A binder at this site faced a mixed chemical problem: a helix exposing alanines and leucines ran into an arginine and a lysine, with loops alongside. The apolar surface offered shape to match, while the charges would need partners if they were taken out of water. The target was a WYL domain-containing protein from Sphingomonadaceae, and the binder was an antibody Fv, numbered sequentially along each chain. All structures and binding outcomes were computational predictions, and none was measured.

Target: MLFPMSEPRKILSLQPSTKTPEEREAEALALLTLAIGRKQCVRWTYNEVDMEAAPQAVYLKKESLYCDAVVTHRNGVKSKELKLGSFRLSGLKGIKLSENGSELWPDIQLSDGRYGVIIAAWGQT

Starting design: VH: QVQLQQSGAEVMKPGASVKISCKGTGYNFNFYLVEWVKQRPGHGLERIGEILPYYGVTNYNEKFRGKATFTADKSSKTAYMQLSSLTSEDSAVYYCARAPLLTFSMDYWGQGTSVTVSS VL: DVLMTQTPLSLPVSLGDQASISCRSSQSLLDGVGNNDLEWYLQKPGQSPKLLIYKASNRASGVPDRFSGSGSGTDFTLKISRVEAEDLGVYYCFQDYTKQPTFGGGTKLEIK

A model of the two together, with the target as the first chain:
Amino acid sequence: MLFPMSEPRKILSLQPSTKTPEEREAEALALLTLAIGRKQCVRWTYNEVDMEAAPQAVYLKKESLYCDAVVTHRNGVKSKELKLGSFRLSGLKGIKLSENGSELWPDIQLSDGRYGVIIAAWGQT
Amino acid sequence: QVQLQQSGAEVMKPGASVKISCKGTGYNFNFYLVEWVKQRPGHGLERIGEILPYYGVTNYNEKFRGKATFTADKSSKTAYMQLSSLTSEDSAVYYCARAPLLTFSMDYWGQGTSVTVSS
Amino acid sequence: DVLMTQTPLSLPVSLGDQASISCRSSQSLLDGVGNNDLEWYLQKPGQSPKLLIYKASNRASGVPDRFSGSGSGTDFTLKISRVEAEDLGVYYCFQDYTKQPTFGGGTKLEIK
């Protein structure tokens, strides 16, 4: 029987963090940049939902870092409808690369003014 | 001044393991990819995979999964590739190279490490 | 895996000649935003490879402007406008578009 790896009993009782919020955000930025360049999906927890997502762009807008991504799975369940979502990097927890490949979202418009300063995107490195 | 210095040549027996080092100096080692490339005579260049040292994140060409293992020591600015269960097919020159996250281009290369597997 | 086919295998030249090397991929390297994930490397005799071109057409730092890259999709070309002795060696194209990046087989640029 598989045990959920995200919630061992010791972790639930006390989980001191050695990473600052700035360090976690820098980690997310680096891993998302790598995932975009390698056409890989990522996994993260966002608003207490475990997600697998295909990242499309990482950008700076109004002094905050964002990732536009298509969530393919929520809590292990395949998404019924694929949509491009925007995720503040500071809200991403436990980011890691997935073995699954990602696809370019066909409706993304990188020239759209909403993106501010693009840091990484498919074809913008 | 960017330099990647690899460990010296290795002569190995079949079935053994070997560990090749790659020390990066003159740049912020931990935040550049270290790429690994195999050059076997008659087979050109093959990309094995990569590590991002600060985070320990690795990617492998599927052909080399289980053959090659990457690690890095952030404090000594050294990346390692271990090759396991050596066969004559593993006889080659192995290169490390750095790549920036923005371009993924292998802009600086080590001098190469020759591995010879002989029975 | 993406197959990268280079032609010719060997390119004999005289110093000062133009040289043109072809690289063809088995699938398009053009992403949806217009970039081609194609690189060119030169390996001189007894040396490590050296980056010449990235994203199909951008020269790497320190690469002379006699080198130019062009092409899109599946067909790419490296041109050398006037070959110098330091340009001799083996040229490799490389795709990093997929999870399994691959090199071409190489083209040896050599003196007639």
């Amino acid at each position: 029987m598989l045990f959920p790896m995200s919630e061992p009993r010791k972790i639930l009782s006390l989980q001191p963090s050695t990473k600052t919020p700035e360090e976690r955000e820098a980690e997310a930025l680096a891993l998302l940049t790598l995932a975009i360049g390698r056409k890989q999906c990522v996994r993260w927890t966002y608003n207490e939902v475990d997600m697998e997502a295909a990242p499309q762009a990482v950008y700076l807008k109004k002094e905050s870092l964002y990732c536009d991504a298509v969530v393919t799975h929520r809590n292990g369940v395949k998404s019924k409808e694929l949509k491009l979502g925007s995720f503040r990097l500071s809200g991403l927890k436990g980011i890691k690369l997935s073995e699954n490949g990602s696809e370019l979202w066909p409706d993304i418009q990188l020239s759209d003014g909403r993106y501010g300063v693009i840091i990484a995107a498919w074809g913008q490195t | 001044q960017v330099q990647l210095q690899q460990s010296g040549a290795e002569v190995m027996k079949p079935g053994a393991s070997v560990k090749i080092s790659c020390k990066g100096t003159g740049y912020n080692f931990n935040f550049y990819l270290v790429e690994w490339v195999k050059q076997r005579p008659g087979h050109g260049l093959e990309r094995i995979g990569e590590i991002l040292p600060y985070y320990g994140v690795t990617n492998y060409n599927e052909k080399f999964r289980g053959k090659a293992t990457f690690t890095a020591d952030k404090s000594s600015k050294t990346a390692y590739m271990q090759l396991s269960s050596l066969t004559s097919e593993d006889s080659a020159v192995y290169y490390c190279a750095r790549a920036p996250l923005l371009t993924f281009s292998m802009d600086y290369w080590g001098q190469g490490t020759s591995v010879t597997v002989s029975s | 895996d993406v197959l990268m086919t280079q032609t010719p295998l060997s390119l004999p030249v005289s110093l000062g000649d133009q040289a043109s090397i072809s690289c063809r991929s088995s699938q398009s390297l053009l992403d949806g935003v217009g970039n081609n994930d194609l690189e060119w490397y030169l390996q001189k005799p007894g040396q490590s490879p050296k980056l010449l071109i990235y994203k199909a057409s951008n020269r790497a730092s320190g690469v002379p402007d006699r080198f130019s890259g062009s092409g899109s999709g599946t067909d790419f070309t490296l041109k050398i406008s006037r070959v110098e002795a330091e340009d001799l060696g083996v040229y490799y194209c490389f795709q990093d578009y997929t999870k399994q990046p691959t090199f071409g087989g190489g083209t040896k640029l050599e003196i007639k």

At the start, heavy-chain L33, V57, L101 and F104 surrounded target L34, while heavy-chain E35 and E50 formed salt bridges with target R38. The light chain met target K39, Q40 and the loop around G123.

## Trial 1

Heavy-chain L101->Y + light-chain D31->I gave a far poorer predicted binder than the start. The leucine had rested against target A30 and L34, and the aspartate had hydrogen-bonded to the backbone of target G123. Tyrosine may have crowded the helix, and isoleucine could not supply that bond, but no reliable pose emerged to show either effect.

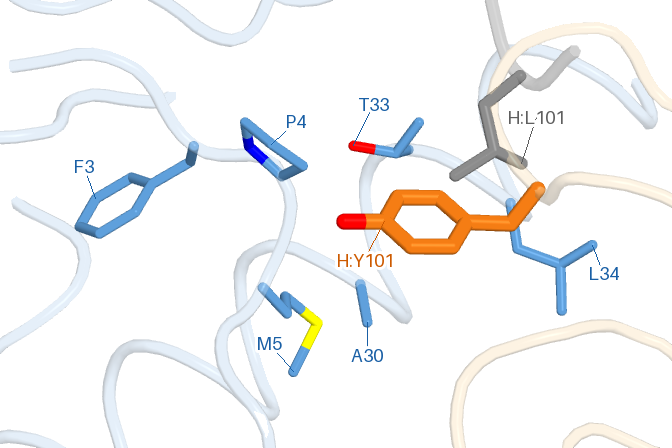
Heavy-chain L101->Y is shown near target A30, T33 and L34, with the old side chain gray, the new one orange and target residues blue. Dashes in these pictures mark polar contacts in a single prediction; some don't hold up in repeat predictions, and the text doesn't count them.

## Trial 2

With heavy-chain N59->Y + light-chain K99->H, the modelled interface deteriorated sharply. The asparagine had hydrogen-bonded to target Q40, while the lysine had lain against Q40 and bonded to the backbone of target E99. Rings might have suited this polar edge poorly, though the variant could not be placed with confidence.

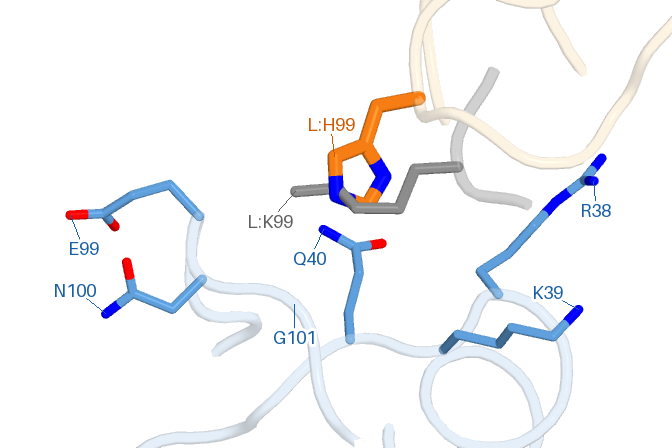
Light-chain K99->H is shown near target R38, Q40 and E99.

## Trial 3

Heavy-chain F104->L + light-chain G32->S made the modelled interaction stronger. The leucine, in CDR-H3, kept the contacts with target G37 and R38 but gave up L34. The serine grazed target L104, as glycine had, and also W122.

The pose shifted, bringing heavy-chain F31 against target A30 and heavy-chain L102 against target I36 and Q124. A smaller side chain may have let the loop settle differently, although neither edit was tested alone. This pair became part of the running best.

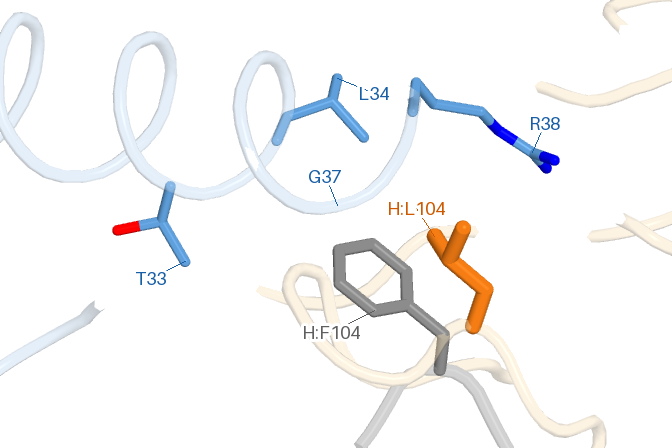
Heavy-chain F104->L is shown beside target L34, G37 and R38.

## Trial 4

Heavy-chain L102->Y + light-chain D31->E was expected to reduce affinity greatly. In the running best, the leucine sat among target T33, I36, A120 and Q124, and the aspartate now formed a salt bridge with target K39. Both replacements were longer, which could have disturbed the fit even with the charge preserved. No dependable pose was obtained.

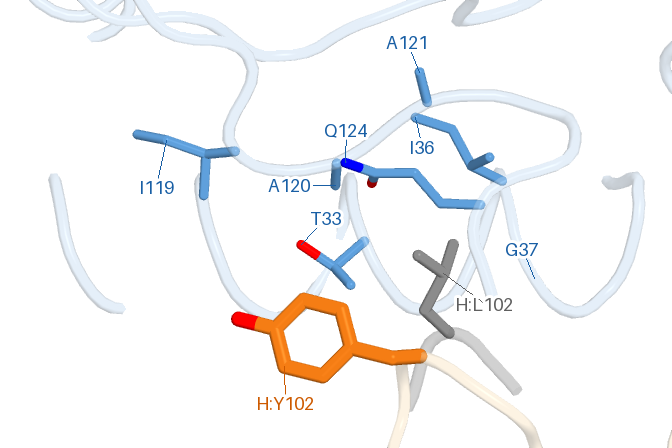
Heavy-chain L102->Y is laid onto the earlier pose, near target T33, I36, A120 and Q124.

## Trial 5

Heavy-chain L33->V + L102->Y was also a much poorer predicted binder, with no trustworthy placement. Valine would have had less reach toward target L34 than the leucine it replaced. The recurrence of tyrosine at heavy-chain 102 suggested a poor fit beside target I36 and A120, but a second edit again clouded the comparison.

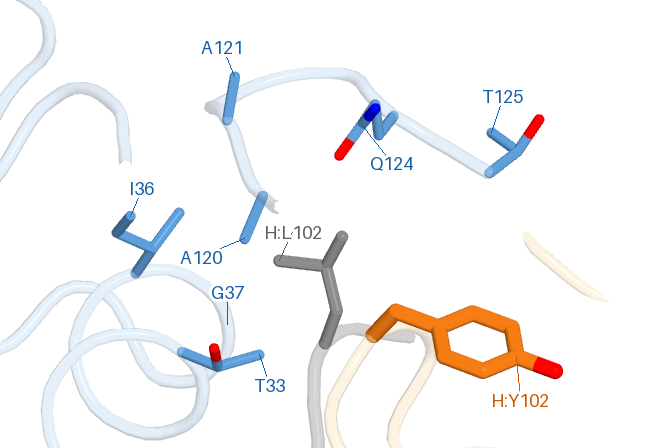
Heavy-chain L102->Y is overlaid on the earlier pose, beside target I36, A120 and Q124.

## Trial 6

After light-chain T98->N + K99->L, the modelled interface improved. Asparagine only brushed target R38, as threonine had. Leucine gave up the lysine's hydrogen bond to the backbone of target E99, but lay against both R38 and Q40, whose side chains offer methylene groups as well as polar tips.

Removing a positive charge near an arginine may also have helped. Elsewhere, heavy-chain F31 left target A30, and light-chain K55 no longer sat close to the similarly charged target K39. Both edits were carried forward.

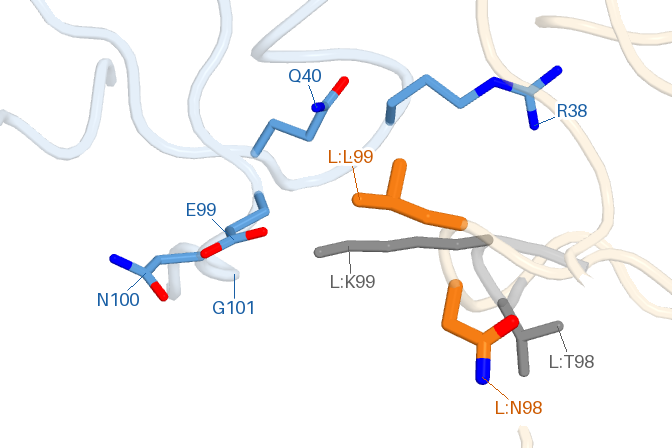
Light-chain K99->L + T98->N is shown near target R38, Q40 and E99.

## Trial 7

Heavy-chain Y55->A + T103->V yielded a better predicted binder. The CDR-H2 tyrosine had touched target E27 and A30 and hydrogen-bonded to the E27 backbone. Alanine lost that bond and met E27 and L31, while valine kept the threonine's contact with target T125.

Heavy-chain F31 now reached target A26 and A30, and heavy-chain L52 also reached A30. Removing the ring plausibly let these neighbours approach the helix, although the valine may have contributed. The variant became the running best.

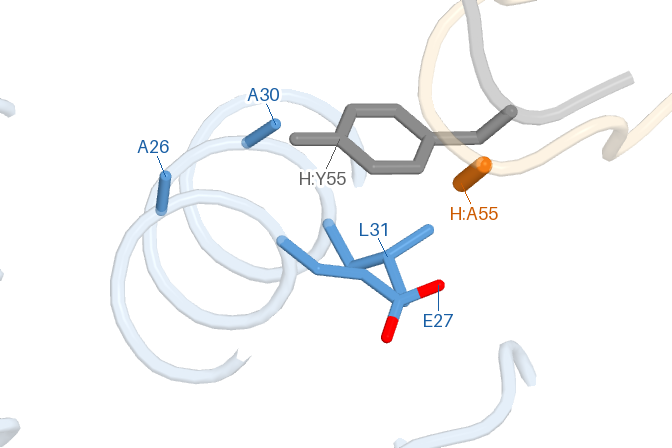
Heavy-chain Y55->A is shown against target A26, E27, A30 and L31.

## Trial 8

The modelled interaction became far weaker with heavy-chain L102->A + light-chain L99->K. Alanine made no consistent target contact where leucine had reached target I36, A120 and Q124. The restored lysine regained its bond to the target E99 backbone but lacked the contact with R38. Light-chain S32 also lost a hydrogen bond that it had by then formed to the backbone of target L104. Lost apolar packing at either edited position could have explained the decline.

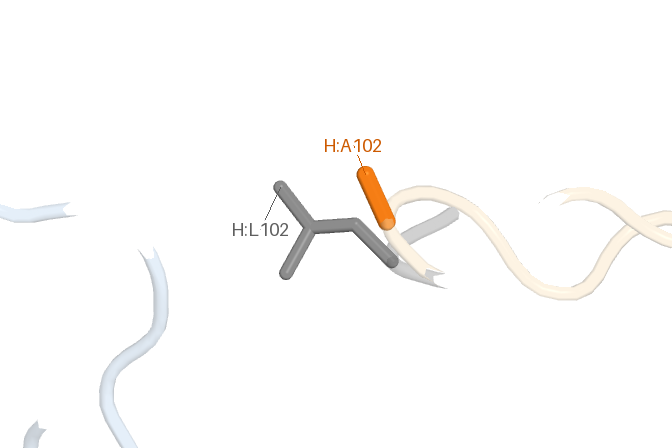
Heavy-chain L102->A is shown with the old binder laid onto the new pose and no target residue close enough to draw.

## Trial 9

Heavy-chain L104->V + light-chain P101->R caused a large deterioration of the modelled interface. The shorter valine no longer held steady contact with target G37 and R38. Arginine put a positive charge near R38, which proline had scarcely touched, so repulsion probably compounded the lost packing. Light-chain D31 gained a salt bridge to target K39, but light-chain Y97 lost its hold on that residue and light-chain S32 lost its bond to the target backbone.

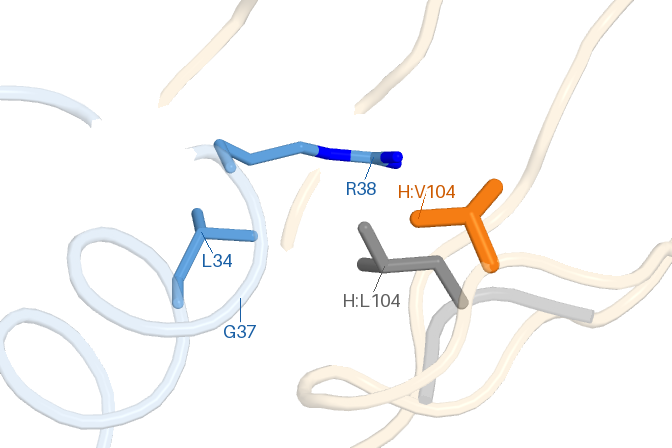
Heavy-chain L104->V is shown near target L34, G37 and R38.

## Trial 10

Heavy-chain L101->Y + light-chain L99->E was expected to reduce affinity sharply, and its pose remained unresolved. The heavy-chain leucine had covered target A30, T33 and L34, and the light-chain leucine R38 and Q40. Glutamate might have seemed a natural partner for R38, but this pair showed no such benefit. As in trial 1, the tyrosine may have fitted the helix poorly.

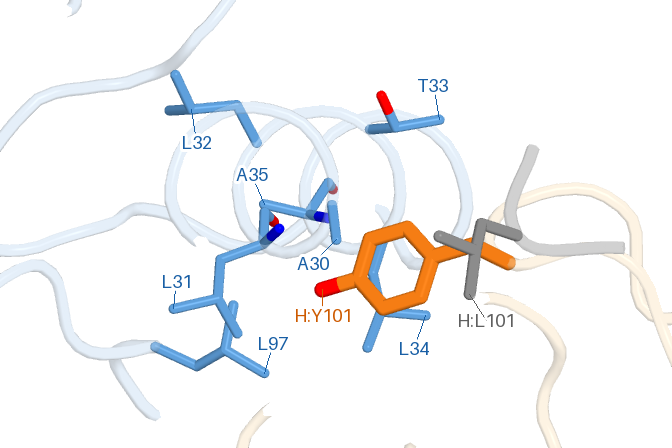
Heavy-chain L101->Y is superimposed on the earlier pose, near target A30, T33 and L34.

## Trial 11

Heavy-chain L52->I + L102->T produced a far poorer predicted binder without a credible pose. The leucines had contacted target A30 and the I36/A120/Q124 patch, respectively. Both replacements branch next to the backbone, and threonine is also shorter and more polar. Together with the tyrosine and alanine variants, this hinted that heavy-chain 102 needed leucine's particular size and shape.

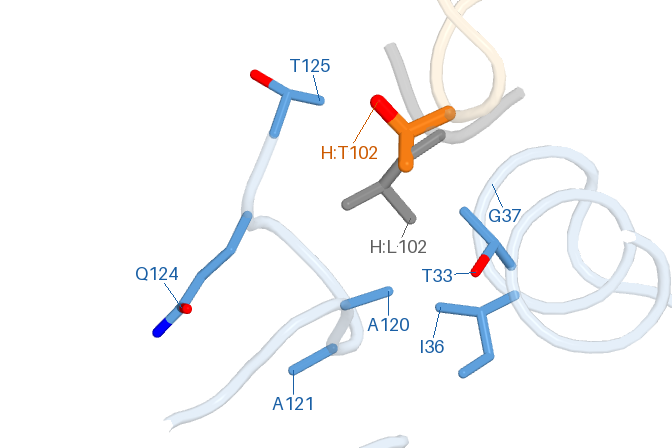
Heavy-chain L102->T is shown near target I36, A120 and Q124.

## Trial 12

With heavy-chain L33->F + E50->W, the modelled interaction got much weaker. The edits enlarged a side chain touching target L34 and removed an acid paired with target R38. Crowding and a less well compensated arginine were plausible causes, but the predicted geometry was too uncertain to confirm them.

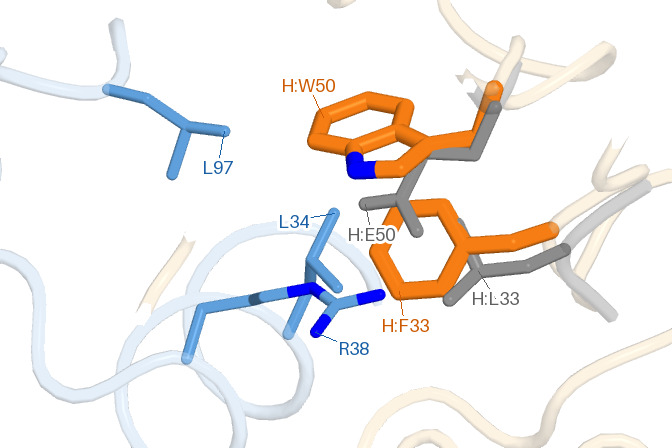
Heavy-chain E50->W + L33->F is laid onto the earlier pose, near target L34, R38 and L97.

## Trial 13

Heavy-chain E35->D + light-chain S32->R was a poorer predicted binder. Aspartate kept the charge but lost the salt bridge to target R38, presumably because it was too short. Arginine exchanged the serine's bond to the target L104 backbone for side-chain packing there and a salt bridge with target E103. Light-chain Y97 also let go of target K39. The new ion pair apparently did not repay these losses.

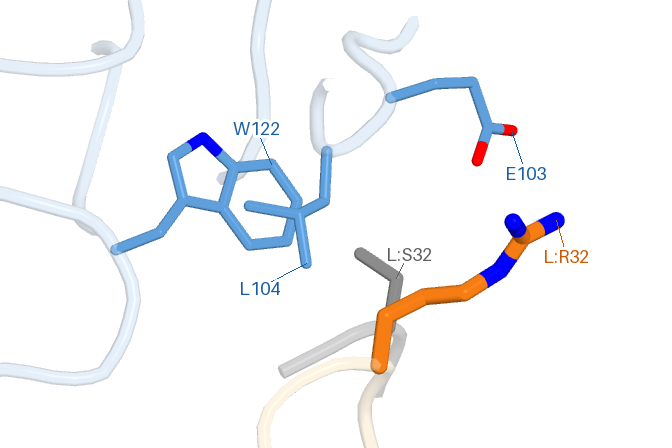
Light-chain S32->R is shown beside target E103, L104 and W122.

## Trial 14

The modelled interface deteriorated greatly after heavy-chain L101->N + light-chain N98->F, leaving no reliable pose. The heavy-chain edit put a polar amide where leucine had covered target A30, T33 and L34. The light-chain edit added a ring at a position that had only skimmed target R38. Like the tyrosine variants, this fitted a preference for an aliphatic side chain at heavy-chain 101, without isolating it.

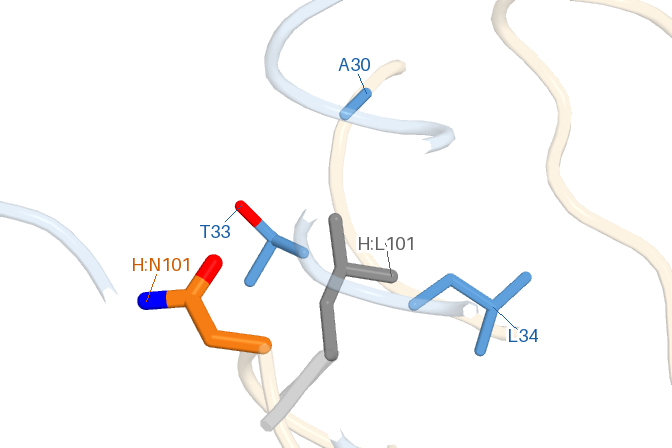
Heavy-chain L101->N is overlaid on the earlier pose, beside target A30, T33 and L34.

## Trial 15

Heavy-chain L52->Y + light-chain S32->R was expected to reduce affinity substantially. Tyrosine kept target A30 and added L34, while arginine again traded the serine's hydrogen bond for contacts with target E103 and L104. Heavy-chain Y54 gained target A30, heavy-chain L101 bonded through its backbone to target R38, and light-chain D31 paired with target K39. Heavy-chain F31, however, lost target A26 and A30. With so much gained, the contacts did not readily explain the result.

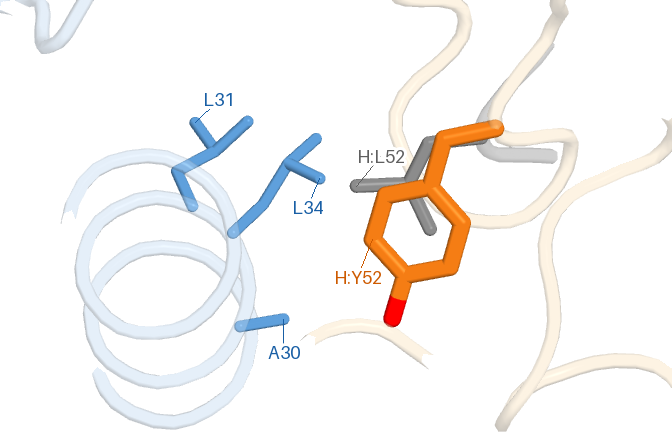
Heavy-chain L52->Y is shown against target A30, L31 and L34.

## The final design

The overall best came from trial 7 and was a far better predicted binder than the start, with a confidently modelled interface. It carried heavy-chain Y55->A + T103->V + F104->L and light-chain G32->S + T98->N + K99->L.

Final design: VH: QVQLQQSGAEVMKPGASVKISCKGTGYNFNFYLVEWVKQRPGHGLERIGEILPYAGVTNYNEKFRGKATFTADKSSKTAYMQLSSLTSEDSAVYYCARAPLLVLSMDYWGQGTSVTVSS VL: DVLMTQTPLSLPVSLGDQASISCRSSQSLLDSVGNNDLEWYLQKPGQSPKLLIYKASNRASGVPDRFSGSGSGTDFTLKISRVEAEDLGVYYCFQDYNLQPTFGGGTKLEIK

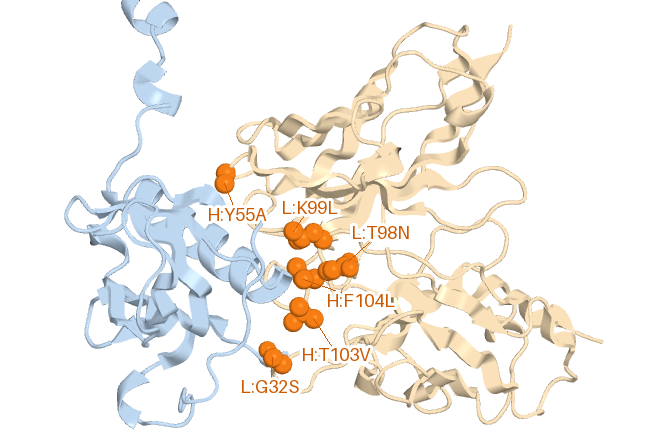
The final complex is shown with the target pale blue, the binder pale orange and side chains that differ from the start as orange spheres.

Because edits came in pairs, the preferences at single positions remained inferences. Along the target helix, the predictions favored moderate apolar side chains: leucines at heavy-chain 33, 52 and 101 over target A30 and L34, with a small alanine at heavy-chain 55. They also favored leucine at heavy-chain 102 for target I36 and A120, and at heavy-chain 104 for target G37 and R38.

Target R38 was best served by acids that reached it, namely heavy-chain E35 and E50 and light-chain D96, with light-chain L99 alongside. Target K39 was held by light-chain D37 and Y97, and a small serine at light-chain 32 suited the target L104 backbone. The predictions argued against replacing the heavy-chain contact leucines with rings or shorter side chains, shortening or removing the acids around target R38, and adding positive charge beside it.